User: The target is a bacterial N-acetyltransferase.

Target sequence: MDKDVPDRRGDDDENAQAVLHHEREYVTADGAVFPRKVEIEIREMEVDDIPAVFHLGEEIFTASETPTLYRTWDEFEITSLFNADQEYCFVAEMDDQLVGFALGTTVTKRKSAWKYGYLIWLGVSPKHQRQGIANRLFDHFEDKMTEEGVRIFMVDTEASNISALEFFKKRGFGNPEEHIYLSMNPKTYEQEKRKQQLAARKHKNGVNNHNENGHTAEST

Starting binder: GLLELFFYAVKENKDLRSLKRFMKKAMLAFILKNVKDPEDFKEYFKIFQEFFKEADKVKTLEEFEKVVEKYTKKLEELKEKIEAKQ

All structures and binding outcomes here are computed rather than measured.

Which direction does predicted affinity move when the binder changes phenylalanine 48 to arginine?

Model: Downward. Neither this candidate nor the starting design has a reliable pose, so contacts cannot explain the decline. The starting design remains the template, the best so far.

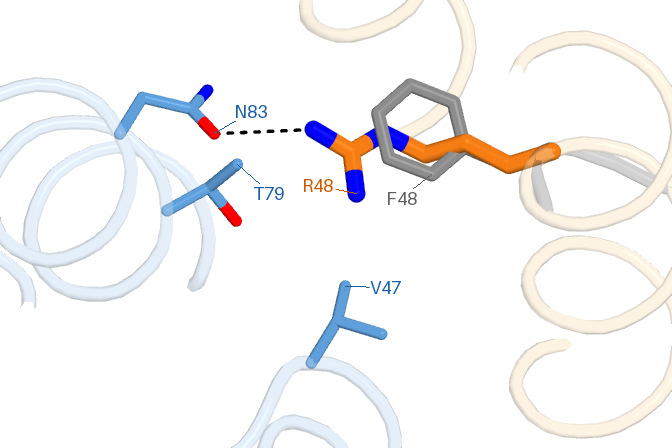
Phenylalanine 48 to arginine near target Val47, Thr79 and Asn83, with the old binder overlaid on the new pose (old side chain gray, new orange, target residues blue). Only one of the repeated predictions is pictured each time, with dashes for its possible hydrogen bonds; the text goes by what most predictions agree on, which may be fewer bonds.

User: Should I expect leucine 28 to arginine to boost binding?

Model: No, expect a decline. The change puts a charge in place of a hydrophobic side chain on the binder's second helix, but the pose is still too uncertain to say why that hurts. The template stays.

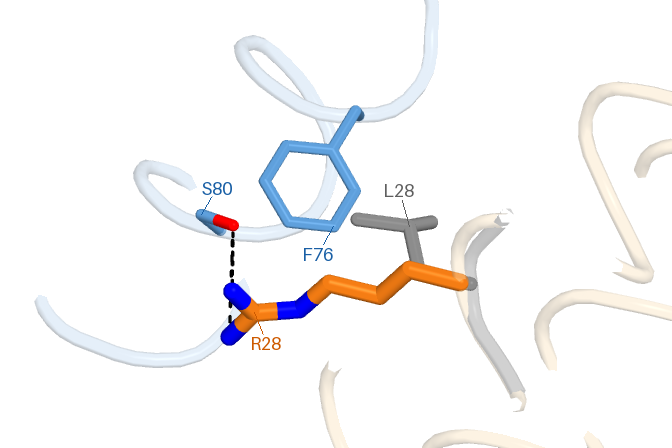
Leucine 28 to arginine near target Phe76 and Ser80, with the old binder overlaid on the new pose.

User: Does the glutamate 12 to asparagine candidate outperform the template in predicted binding?

Model: Yes, it does, and it becomes the template. The binder now settles into a pose, yet its Asn12, on the first helix, makes no lasting contact with the target. Shedding a negative charge may help indirectly.

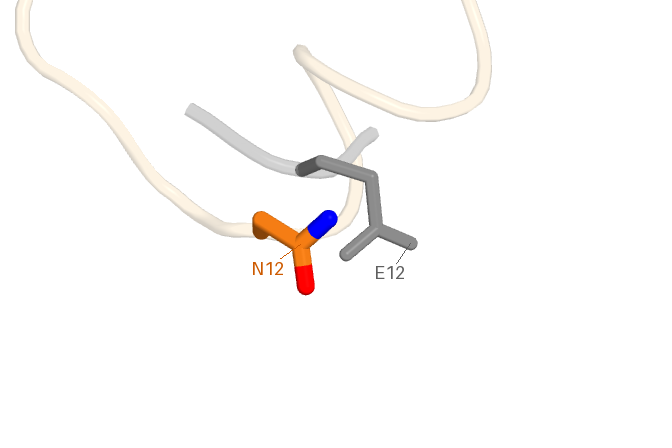
Glutamate 12 to asparagine, with no target residue close enough to draw.

User: Does leucine 32 to glutamate strengthen or weaken the modelled complex?

Model: It weakens it. The binder's Leu32, on the second helix, rests against target Phe76 and Asn83; with glutamate there, the pose becomes uncertain. A carboxylate is probably costly to bury against an aromatic ring. Leucine stays.

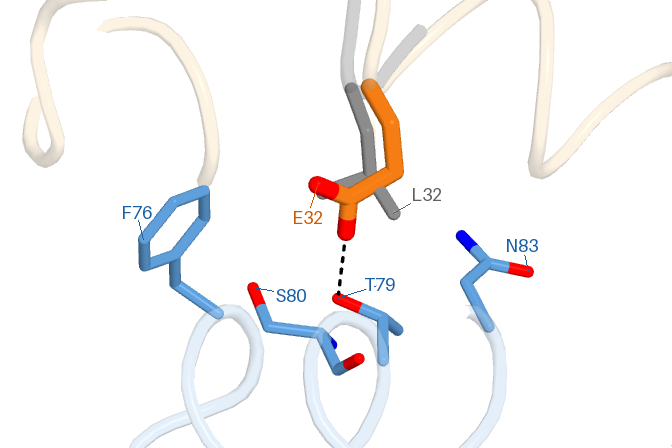
Leucine 32 to glutamate beside target Phe76, Thr79, Ser80 and Asn83.

User: True or false: compared with the template, lysine 36 to aspartate alters predicted binding very little.

Model: False; predicted binding improves, and the change is kept. Neither side chain at this loop position holds on to the target. Elsewhere, the binder's Arg21 gains a salt bridge to target Glu46, so the benefit may come from a shift in how the binder sits.

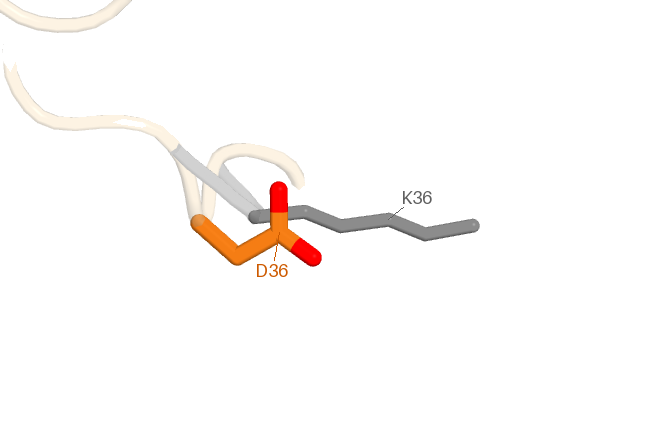
Lysine 36 to aspartate, with no target residue close enough to draw.

User: Which way does predicted affinity move with leucine 28 to histidine, phenylalanine 41 to tyrosine and lysine 42 to leucine together?

Model: Sharply downward, so the template stays. In the template, Leu28 lies against target Thr79 and Phe82. On the third helix, Phe41 covers target Glu75, Phe76 and Thr79, while Lys42 grazes Glu75. The candidate has no dependable pose. Making two packing residues more polar could be responsible, but no single change can be blamed.

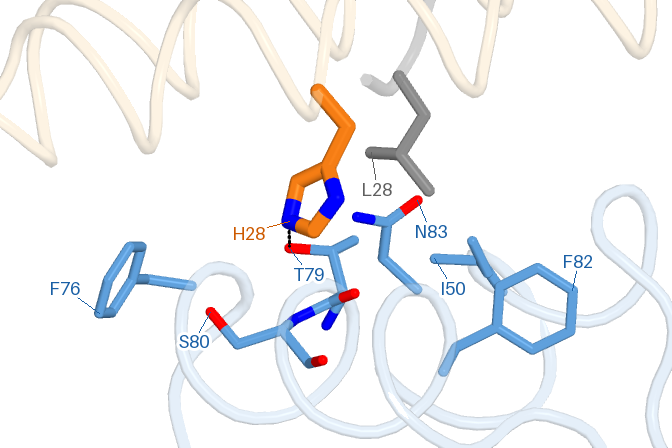
Leucine 28 to histidine among target residues including Ile50, Thr79, Phe82 and Asn83.

User: Should I expect proline 38 to arginine to boost binding?

Model: Yes, a large boost is predicted. The binder's Pro38, early in the third helix, has no steady contact. Arg38 reaches target Asp74 and Phe76, packing against both and forming a salt bridge with the aspartate. Its long, positively tipped side chain seems well suited to an acid beside a ring. The binder's Arg21 also gains packing against target Glu46. This is the new template.

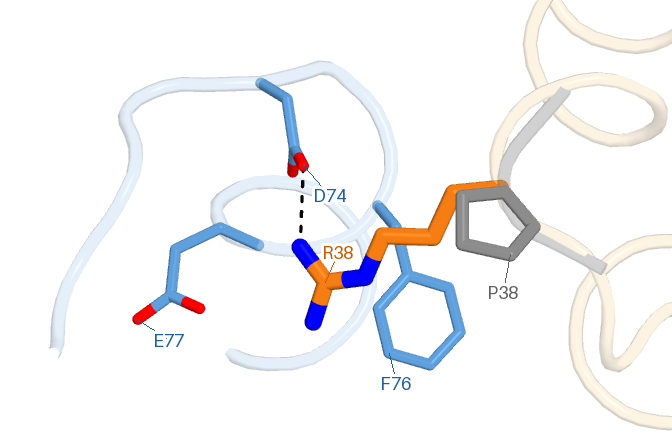
Proline 38 to arginine beside target Asp74, Phe76 and Glu77.

User: Does the alanine 29 to threonine candidate outperform the template?

Model: No, they are predicted to bind about alike. The binder's Ala29, on the second helix, just brushes target Asn83, whereas threonine hydrogen-bonds to it. That bond may only replace one with water. Alanine stays.

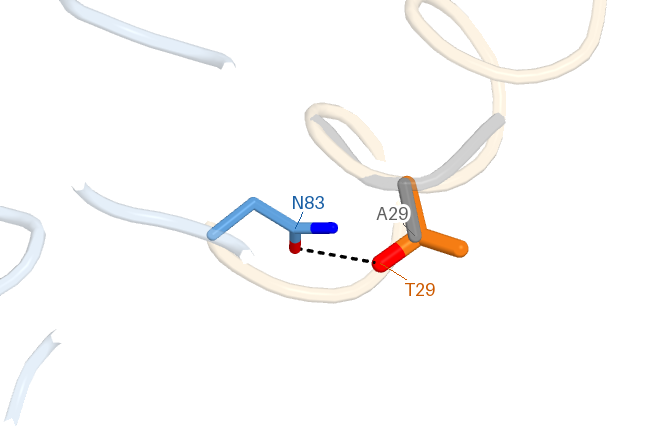
Alanine 29 to threonine beside target Asn83.

User: Does lysine 25 to arginine strengthen or weaken the modelled complex?

Model: Neither, to any real extent. Both side chains reach from the second helix to lie against target Val47. Lysine's hydrogen bond to target Gln86 gives way to a salt bridge with Glu46, apparently an even trade. The template keeps lysine.

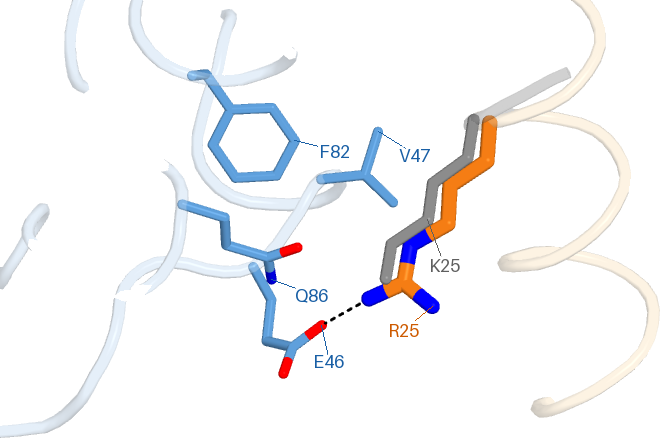
Lysine 25 to arginine beside target Glu46, Val47, Phe82 and Gln86.

User: True or false: methionine 23 to leucine, arginine 38 to proline and phenylalanine 45 to tyrosine together alter predicted binding very little.

Model: False; predicted binding deteriorates greatly, and none is kept. Binder position 23 has no stable contact either way. Proline 38 gives up target Asp74 and Phe76, undoing the earlier gain. On the third helix, Tyr45 keeps Phe45's contacts with target Glu75 and Thr79 but loses the hydrophobic Ile50 and Phe54. Both losses plausibly contribute.

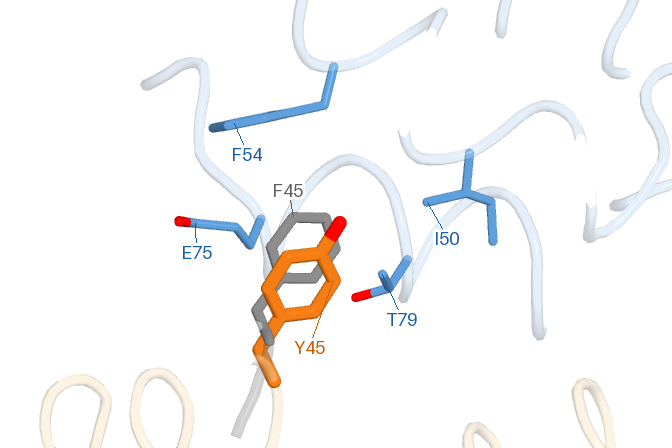
Phenylalanine 45 to tyrosine beside target Ile50, Phe54, Glu75 and Thr79.

User: Which direction does predicted affinity move with arginine 38 to glutamine?

Model: Downward. Glutamine hydrogen-bonds to target Asp74 but loses the salt bridge and the packing on Asp74 and Phe76. A polar group alone seems a poor substitute for arginine's charge and reach, so Arg38 stays.

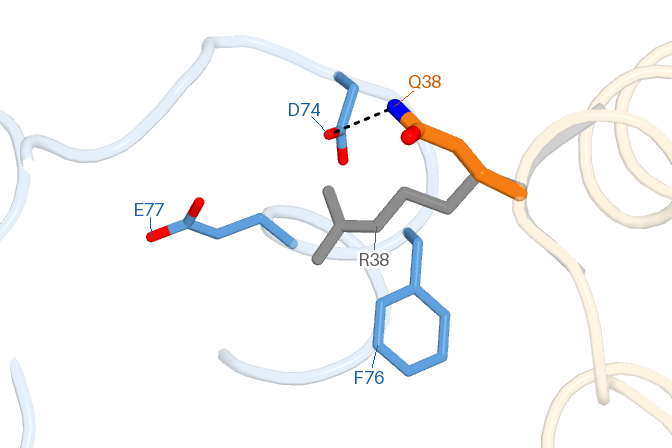
Arginine 38 to glutamine beside target Asp74, Phe76 and Glu77.

User: Should I expect a boost from phenylalanine 7 to tyrosine, leucine 28 to isoleucine and phenylalanine 52 to isoleucine together?

Model: Yes, a boost is predicted, and all three enter the template. Binder position 7 has no lasting contact before or after. Position 28 keeps target Thr79 and trades Phe82 for Ile50 and Asn83. On the third helix, Ile52 retains only target Pro51, where Phe52 also meets Val47 and Asp48.

Elsewhere, the binder's Lys24, Lys42 and Phe48 gain packing against target Asp48, Glu75 and Val47, respectively. Its Arg21 loses packing on target Glu46 and Val47, and a salt bridge to Asp48. The helices may fit better overall, but no one change can take the credit.

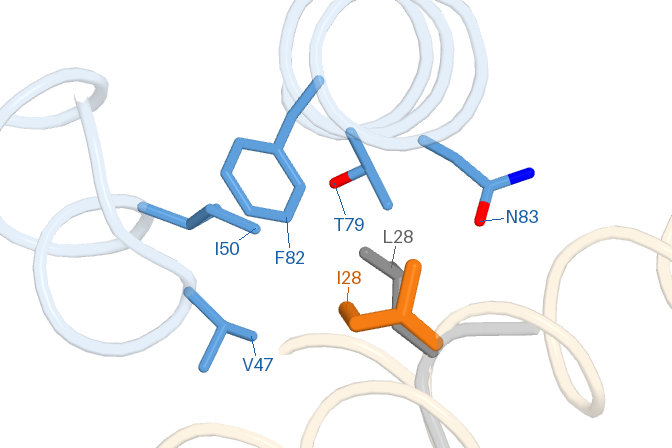
Leucine 28 to isoleucine among target Val47, Ile50, Thr79, Phe82 and Asn83.

User: Does a candidate with lysine 24 to histidine, valine 35 to phenylalanine and phenylalanine 41 to leucine outperform the template?

Model: No, it is predicted to bind far worse, and the template stands. The binder's Lys24, on the second helix, lies across target Val47 and Asp48 and pairs with the latter's charge. Its loop residue Val35 skims target Phe76, and its Phe41 covers Glu75, Phe76 and Thr79. No reliable pose survives the changes. Lost charge, added bulk or reduced packing could each be the cause.

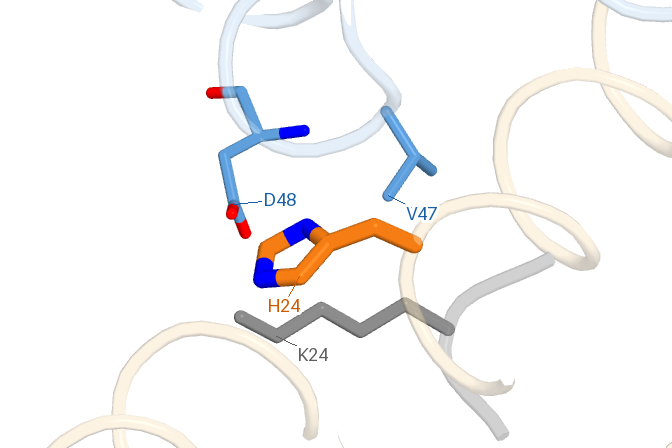
Lysine 24 to histidine near target Val47 and Asp48, with the candidate overlaid on the template's pose.

User: Does phenylalanine 41 to arginine strengthen or weaken the modelled complex?

Model: It weakens it greatly. The ring's packing on target Glu75, Phe76 and Thr79 gives way to an uncertain pose. Despite the nearby acids, this spot appears to need a hydrophobic ring more than a positive charge. Phe41 stays.

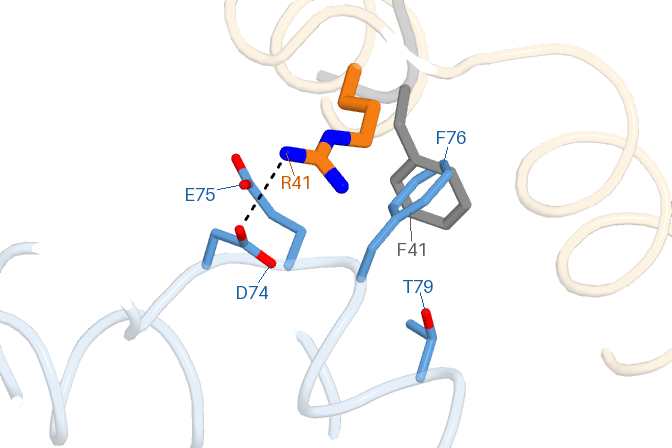
Phenylalanine 41 to arginine beside target Asp74, Glu75, Phe76 and Thr79.

User: True or false: phenylalanine 48 to asparagine alters predicted binding very little.

Model: False; predicted binding falls steeply, so Phe48 stays. From the third helix, its ring covers target Val47, Ile50 and Pro51, while asparagine makes no steady contact. The binder's Arg38 and Lys42 also lose packing on target Asp74 and Glu75. This hydrophobic patch probably anchors the helix, which would also fit arginine's earlier decline here.

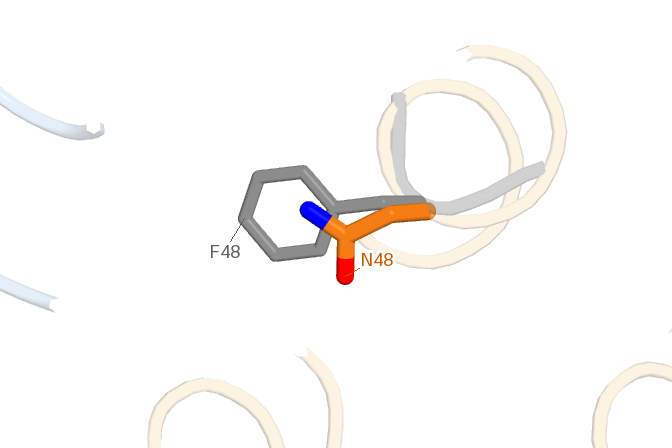
Phenylalanine 48 to asparagine, with the old binder overlaid on the new pose and no target residue close enough to draw.

User: Which design is best overall, and what does this target want?

Model: The current template is best, with a confident modelled interface and far better predicted binding than the start. It carries Tyr7, Asn12, Ile28, Asp36, Arg38 and Ile52.

Final binder: GLLELFYYAVKNNKDLRSLKRFMKKAMIAFILKNVDDREDFKEYFKIFQEFIKEADKVKTLEEFEKVVEKYTKKLEELKEKIEAKQ

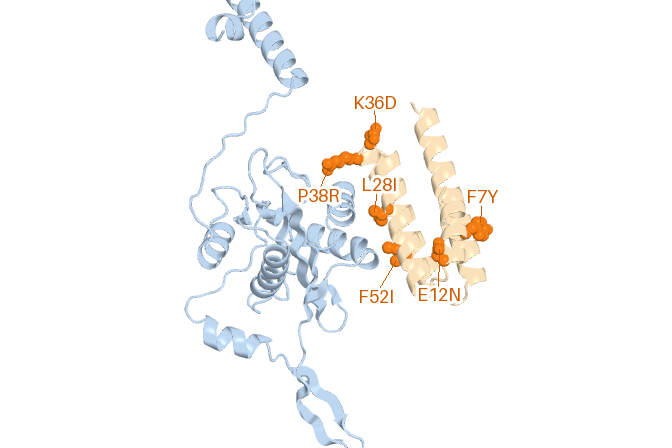
The final complex, with the target pale blue, the binder pale orange and side chains that differ from the start as orange spheres.

The predictions favor a hydrophobic face on the binder's second and third helices. Aliphatic Ile28 and Leu32 meet the target around Thr79 and Asn83, while aromatic Phe41, Phe45 and Phe48 span target Phe76, Phe54, Ile50, Pro51 and Val47. Around that face, they favor long, positive side chains: binder Arg21, Lys24 and Arg38 pair with target Glu46, Asp48 and Asp74, respectively, with the clearest evidence for Arg38.

They disfavor arginine at binder positions 28, 41 and 48, glutamate at 32, asparagine at 48, and proline or glutamine at 38. New polar contacts at 25 and 29 bring no clear predicted gain, while changes at 12 and 36 help without steady contact of their own.